User: Which surface does this nanobody cover on its target, an RNase H type-1 domain-containing protein from Clostridium symbiosum?

Target: MYEVEIRIGANANKYWGKMQFEAKNQIHKKEIEGERSASKQSNTLEALICCLKALNKPCMLSIYSTEDYIISAFQQGWLQNWQKNNWKNSQGNTIRNAEQWKELWELLKPHSRRVMKGD

Starting binder: EVQLLESGGGEVQPGGSLRLSCAASGFTFSDNIFSWYRQAPGKQREWVSVIFPDGGAFYAESVKGRFTISRDNAKNTLYLQMSSLRAEDTAVYYCAKRKDGKGTFLKKYWGQGTLVTVKP

Predicted complex (target, then binder):
């Protein structure tokens, strides 16, 4: 298991992620980015999805974002509640960005993670 | 001045146990993320465990189920309880804190290390 640091960001037209870890006494870095016309929140999710797809082993992930939507979903237990409630909110409606959250849930399964506010 | 001082290393037989301590000073202990690393002779330093301010702990696969990281905020001390020790656990063990408390693990303060030797 590797200790990996992920930093994600986005705007309405672009998303990006920076991944870093130490192996063989060297710091290894990988950057991802893409163009996508969507909300900043949806593009931030896309950044994380793309970062996770680049991992090929179980990791301990330190994930940093300035997007409160992302931070709250992990820190306040929204993601677990959504998964248990078939991706519906308390009113029975499908949550925003449900397909991205579903994909993210599956991609996170082999990993341990902590999501923290930071850039 | 940030200081991290490891202790509790020594020689032990296979299957034995040791408890490492890391005494910390010069910063607010309770809001910091702490880690243990180890370096065997001729090998690269490797991550062993991390503990978060809320007590959440994570382990490298090679030590999971045998080692327990813990913290005592009242004593400003980090611990690593090691059990079922094997020859491959022989290493110098280091405690570390992230320089920015909860920031990047790529910028750290390190202790001086304590030697653990598991004899055949």
């Amino acid at each position: 298991m590797y200790e990996v640091e992920i930093r994600i960001g986005a705007n309405a037209n672009k998303y990006w992620g920076k991944m870093q870890f130490e192996a063989k006494n060297q710091i290894h870095k990988k950057e991802i980015e893409g163009e996508r016309s969507a909300s900043k929140q949806s593009n931030t999710l896309e950044a994380l999805i793309c970062c996770l797809k680049a991992l090929n082993k179980p990791c301990m992930l330190s994930i940093y974002s300035t997007e409160d939507y992302i931070i709250s979903a992990f820190q306040q237990g929204w993601l677990q509640n959504w998964q248990k409630n078939n991706w519906k909110n308390s009113q029975g409606n499908t949550i925003r960005n449900a397909e991205q959250w579903k994909e993210l849930w599956e991609l996170l399964k082999p990993h341990s993670r902590r999501v923290m506010k930071g850039d | 001045e940030v200081q991290l001082l490891e202790s509790g290393g020594g020689e032990v037989q296979p299957g034995g146990s040791l408890r490492l301590s890391c005494a910390a000073s010069g910063f607010t202990f309770s809001d910091n993320i702490f880690s243990w690393y180890r370096q065997a002779p001729g090998k690269q330093r490797e991550w062993v465990s991390v503990i978060f301010p809320d007590g959440g702990a994570f382990y490298a696969e090679s030590v999971k189920g045998r080692f327990t990281i813990s913290r005592d905020n009242a004593k400003n001390t980090l611990y690593l309880q090691m059990s079922s020790l094997r020859a491959e656990d022989t290493a110098v063990y280091y405690c570390a804190k992230r320089k920015d408390g909860k920031g990047t693990f790529l910028k750290k303060y390190w202790g001086q290390g304590t030697l653990v030797t598991v004899k055949p």

Model: It lies across the target's β-strands, covering a hydrophobic patch at Met60 and Met116, the acidic Glu3 and Glu5, and the basic Arg114. Numbering is sequential along each chain and follows no antibody scheme. All structures here, and all verdicts on binding, are computed rather than measured.

User: The start is our reference until a mutation improves on it. What does F52L do?

Model: The binder's Phe52, in CDR2, rests against target Met60, Arg114 and Met116. Leucine is predicted to destabilize the complex. No reliable pose emerges, but a smaller, branched side chain may cover this patch less well than a flat ring.

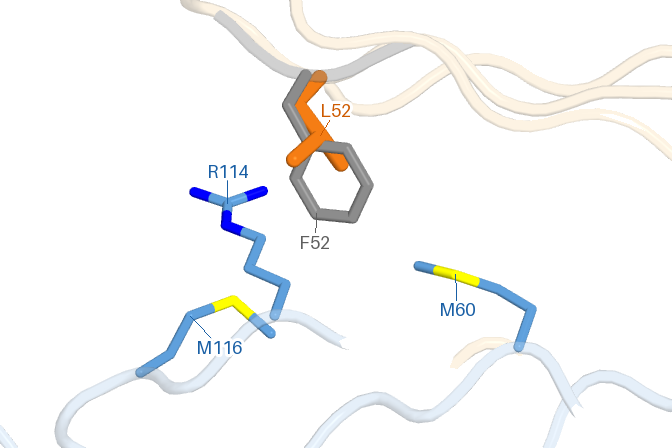
F52L beside target Met60, Arg114 and Met116, with the old side chain gray, the new one orange and target residues blue. Each close-up shows one of several predicted models, with close polar atoms joined by dashes; the discussion ignores those that don't recur across predictions.

User: And R98S, in CDR3?

Model: Arg98 hydrogen-bonds to target Ser62 and Tyr64. With serine, predicted affinity decreases. The variant's placement is uncertain, though serine is probably too short to reach those partners.

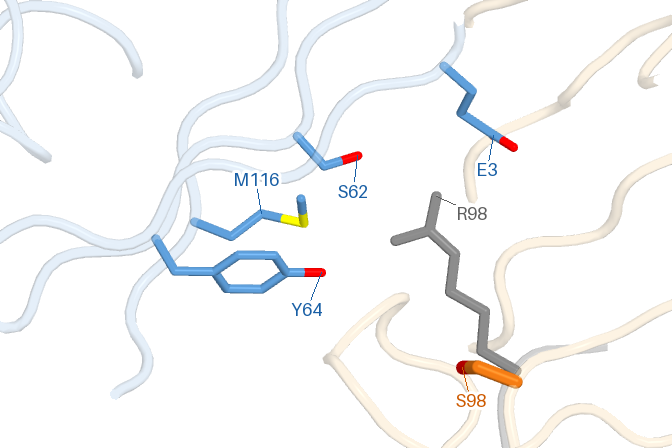
R98S laid onto the earlier design's pose, with target Glu3, Ser62, Tyr64 and Met116.

User: What about L106S, in the same loop?

Model: Leu106 leans on target Gln20. The variant is predicted to bind more tightly and becomes the reference. Ser106 hydrogen-bonds to target Glu5 through its side chain, and to Glu5 and Gln20 through its backbone, so a small polar residue seems to suit this polar spot.

The pose also shifts. Binder Ser35 gains a hydrogen bond to target Glu3, binder Trp47 gains a backbone bond to Met1, and binder Gln44 moves its bond from Lys24 to Tyr2. The binder's Phe58 and Lys102 lose their contacts with target Ser112 and Tyr64, respectively.

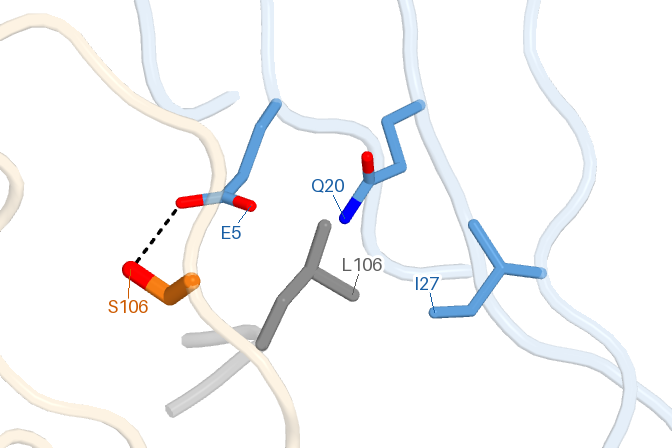
L106S with target Glu5, Gln20 and Ile27.

User: How does G56E fare on top of that?

Model: Gly56, in CDR2, only grazes target Arg114. Predicted affinity increases greatly, making L106S+G56E the reference. Glu56 forms a salt bridge with that arginine, which likely outweighs the loss of the backbone bond between binder Trp47 and target Met1.

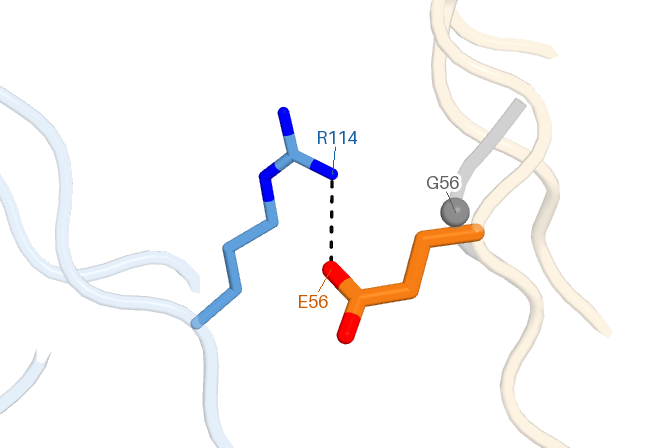
G56E with target Arg114.

User: What happens with F52W?

Model: Phe52 still sits against target Met60, Arg114 and Met116. The tryptophan variant is expected to be a far weaker binder. The new ring keeps only Arg114, and the pose shifts. Binder Phe105 trades target Arg7 for Phe21, while binder Arg98 and Asp100 lose their bonds to Ser62 and Tyr64. The larger ring probably fits the patch poorly.

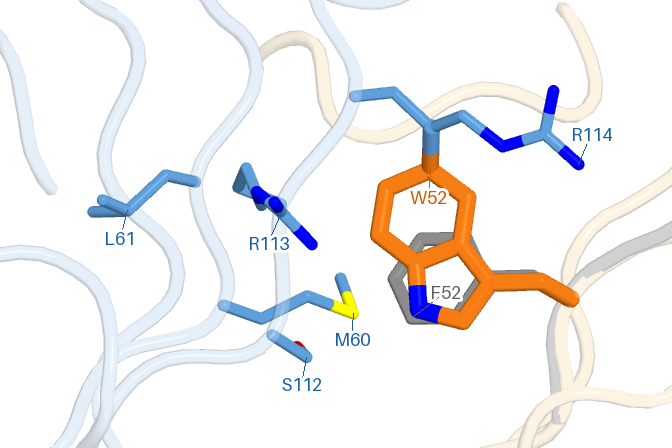
F52W with the old binder laid onto the new pose, beside target Met60, Leu61, Ser112, Arg113 and Arg114.

User: And S35D, in CDR1?

Model: Ser35 hydrogen-bonds to target Glu3. Aspartate is predicted to be very harmful. There is no dependable pose to inspect, but repulsion between the two carboxylates is a plausible cause.

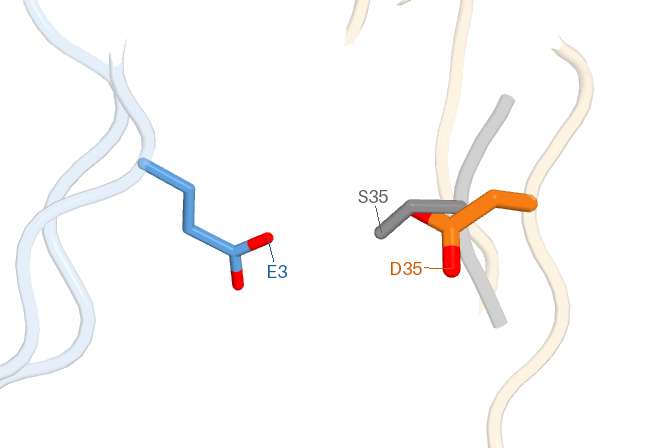
S35D with target Glu3.

User: How does F52M compare with the reference?

Model: This replaces the ring lying on target Met60, Arg114 and Met116 with a flexible chain. It is predicted to destabilize the complex severely, and its contacts cannot be assigned with confidence. Together with leucine and tryptophan, it suggests that the site needs phenylalanine's shape as well as its hydrophobicity.

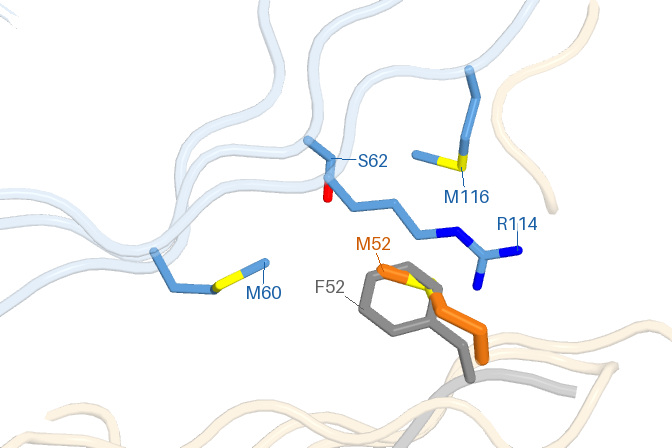
F52M with target Met60, Ser62, Arg114 and Met116.

User: What does D100W do in CDR3?

Model: Asp100 makes a hydrogen bond with target Tyr64. The variant is predicted to bind much more weakly. Trp100 lies against target Tyr64 and Met116, while binder Tyr37 stops packing against Glu3. The bulk may disturb how the binder sits, though these contacts hardly explain so large an effect.

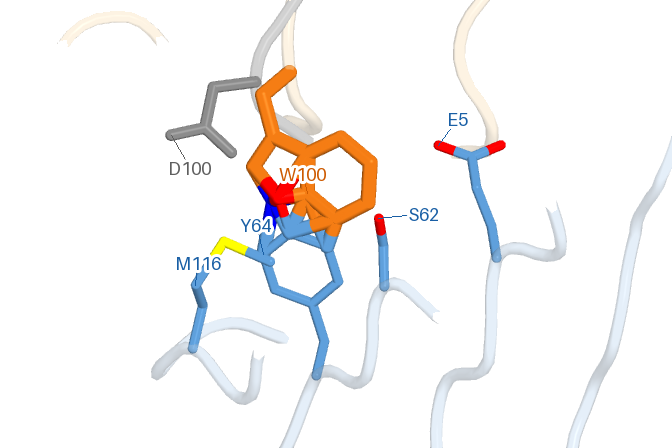
D100W with target Glu5, Ser62, Tyr64 and Met116.

User: And V50K?

Model: Val50, in CDR2, touches target Glu3 and Met60. Predicted affinity decreases sharply. Lys50 gives up Met60 for a salt bridge to Glu3 and a hydrogen bond to target Ser62. Binder Trp47 and Lys108 add contacts with Glu3 and Glu22, but binder Arg98 and Asp100 lose their bonds to Ser62 and Tyr64. Burying a long, charged side chain that competes with Arg98 probably costs more than the new bonds return.

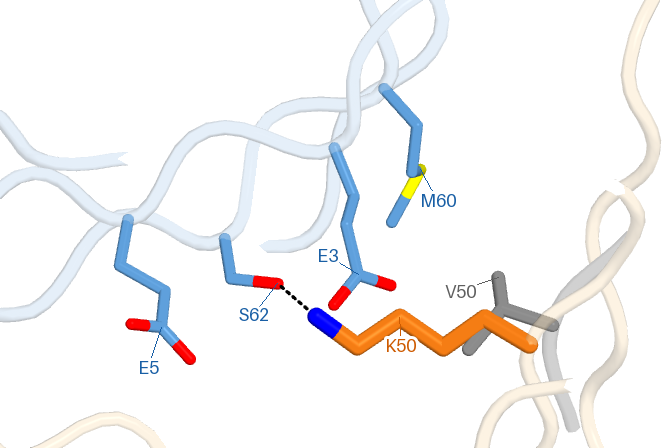
V50K with target Glu3, Glu5, Met60 and Ser62.

User: What does R98S do in the current reference?

Model: Here Arg98 forms a salt bridge with target Glu5 and a hydrogen bond with Ser62. The mutation is predicted to be very harmful. Ser98 holds no lasting contact with the target, and the lost charge pairing may explain why the penalty is larger than in the earlier trial.

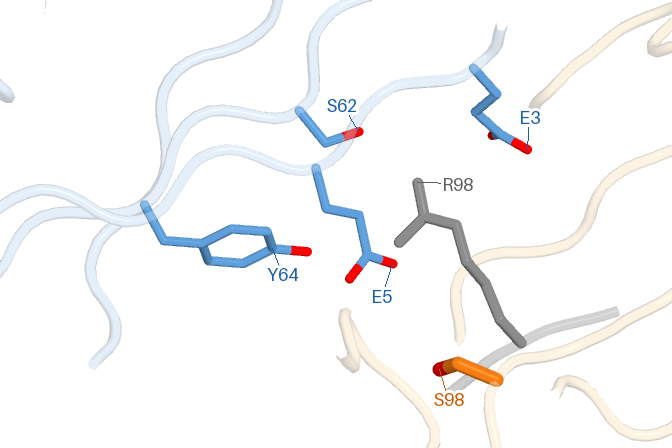
R98S with target Glu3, Glu5, Ser62 and Tyr64.

User: What about S35H?

Model: It removes the hydroxyl that bonds to target Glu3. The result is expected to be a much weaker binder, and no trustworthy pose is found. Histidine and aspartate are both larger than serine, so limited room could account for both results.

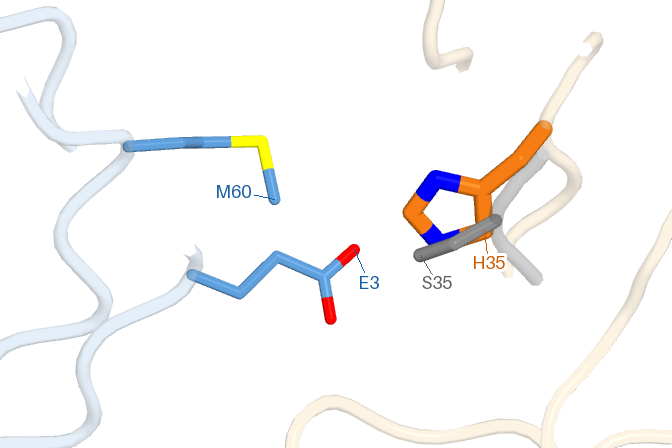
S35H with target Glu3 and Met60.

User: And E56D?

Model: Glu56 pairs with target Arg114. Shortening it by one carbon is predicted to destabilize the complex greatly. Asp56 still makes the salt bridge, so the contacts do not explain the drop. Glutamate's extra reach may allow a better geometry.

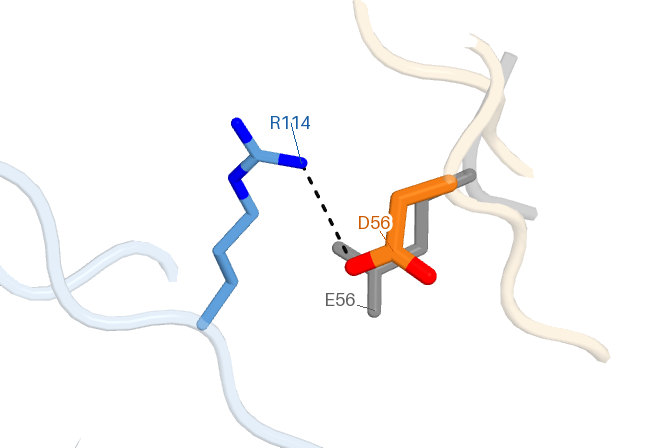
E56D with target Arg114.

User: How does K107Y turn out?

Model: Lys107, in CDR3, has no consistent partner on the target. With tyrosine, the design is predicted to bind more weakly. Tyr107 packs against target Glu3 and hydrogen-bonds to it, but binder Tyr37 and Phe105 lose their packing with Glu3 and Arg7. The new contact seems to come at the expense of existing ones.

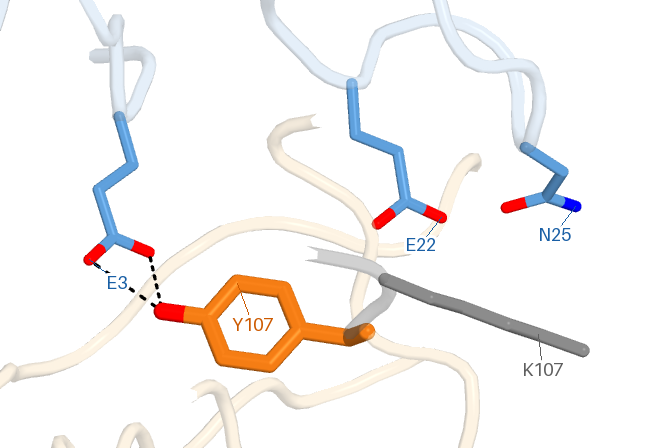
K107Y with target Glu3, Glu22 and Asn25.

User: What about D54G, in CDR2?

Model: Asp54, like Glu56, forms a salt bridge with target Arg114. Glycine is predicted to be harmful. It makes no stable contact, and although binder Asp100 now pairs with Arg114, that apparently does not make up the loss.

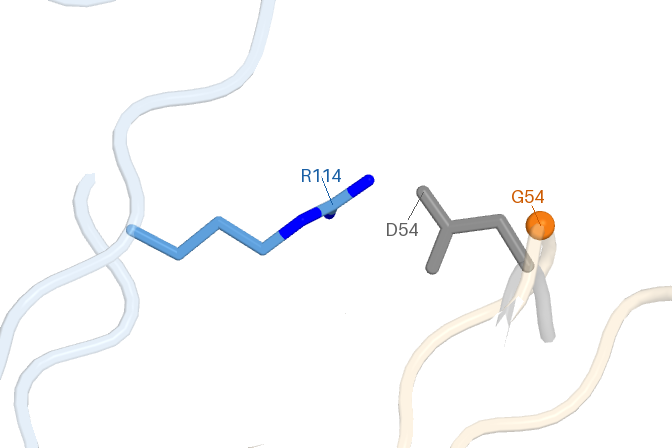
D54G with target Arg114.

User: And F105S?

Model: Phe105, in CDR3, spreads across target Glu5, Arg7, Lys18, Met19 and Gln20. Predicted affinity decreases. Ser105 merely brushes Gln20, so the likely cause is the loss of the ring's broad packing across the strands.

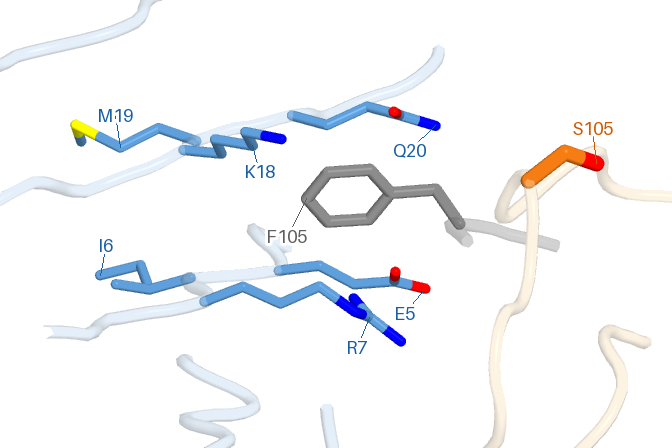
F105S with target Glu5, Ile6, Arg7, Lys18, Met19 and Gln20.

User: What does G103K do?

Model: Gly103, also in CDR3, makes only glancing contact with target Arg7 and Asp119. Lysine is predicted to stabilize the complex and joins the reference. The backbones of binder Lys103 and Lys102 now hydrogen-bond to Arg7, while binder Asp100 lets go of target Tyr64. Because the new bonds come from the backbone, the benefit may lie in loop shape more than in charge.

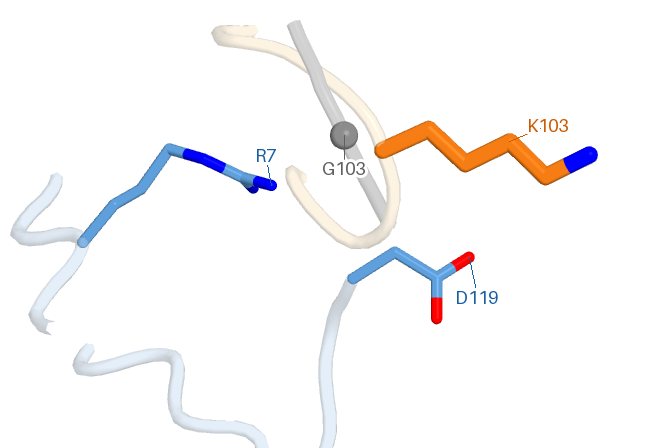
G103K with target Arg7 and Asp119.

User: And F58L?

Model: Phe58, in CDR2, covers target Met60, Arg113 and Arg114. The leucine variant is expected to be a far weaker binder. Leu58 touches Met60 and Ser112 but neither arginine, and binder Phe52 loses target Met116. This suggests that the two rings support each other on the patch.

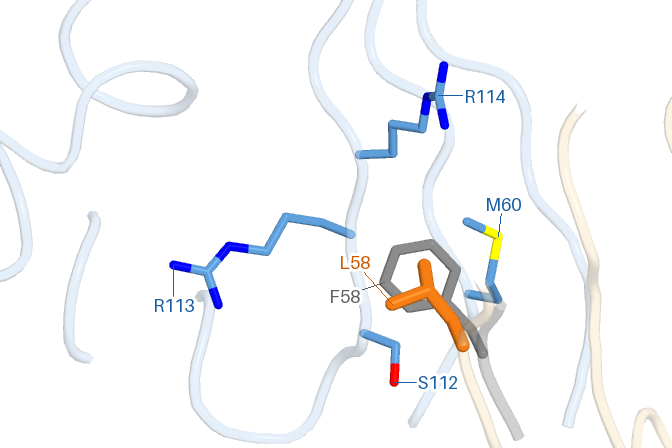
F58L with target Met60, Ser112, Arg113 and Arg114.

User: Which design ranks highest overall?

Model: L106S+G56E+G103K, which has a confidently modelled interface and is predicted to bind far more tightly than the start.

Its sequence: EVQLLESGGGEVQPGGSLRLSCAASGFTFSDNIFSWYRQAPGKQREWVSVIFPDGEAFYAESVKGRFTISRDNAKNTLYLQMSSLRAEDTAVYYCAKRKDGKKTFSKKYWGQGTLVTVKP

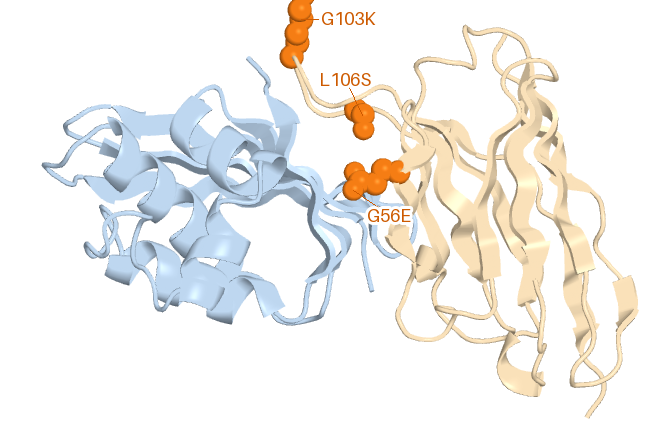
The whole final complex, with the target pale blue, the binder pale orange and the side chains of L106S+G56E+G103K as orange spheres.

User: So what does this target want from a binder?

Model: Around target Met60, the predictions favor closely fitted hydrophobic side chains: phenylalanine at binder positions 52 and 58 and valine at 50. Framework Trp47 also lies there, though no trial tests it. Target Arg114 is best met by two acids, binder Asp54 and Glu56, with glutamate clearly preferred to aspartate at 56.

Facing target Glu3 and Glu5, they favor arginine at binder position 98 and small, hydrogen-bonding serines at 35 and 106. CDR3 does best with the broad ring of Phe105 and with lysine over glycine at 103, where the backbone engages target Arg7.

They argue against resizing the phenylalanines, removing the charged partners of target Glu5 and Arg114, and putting aspartate or histidine at binder position 35, lysine at 50, or bulky aromatics at 100 and 107. On this surface, a new contact is often predicted to be worth less than the fit it disturbs.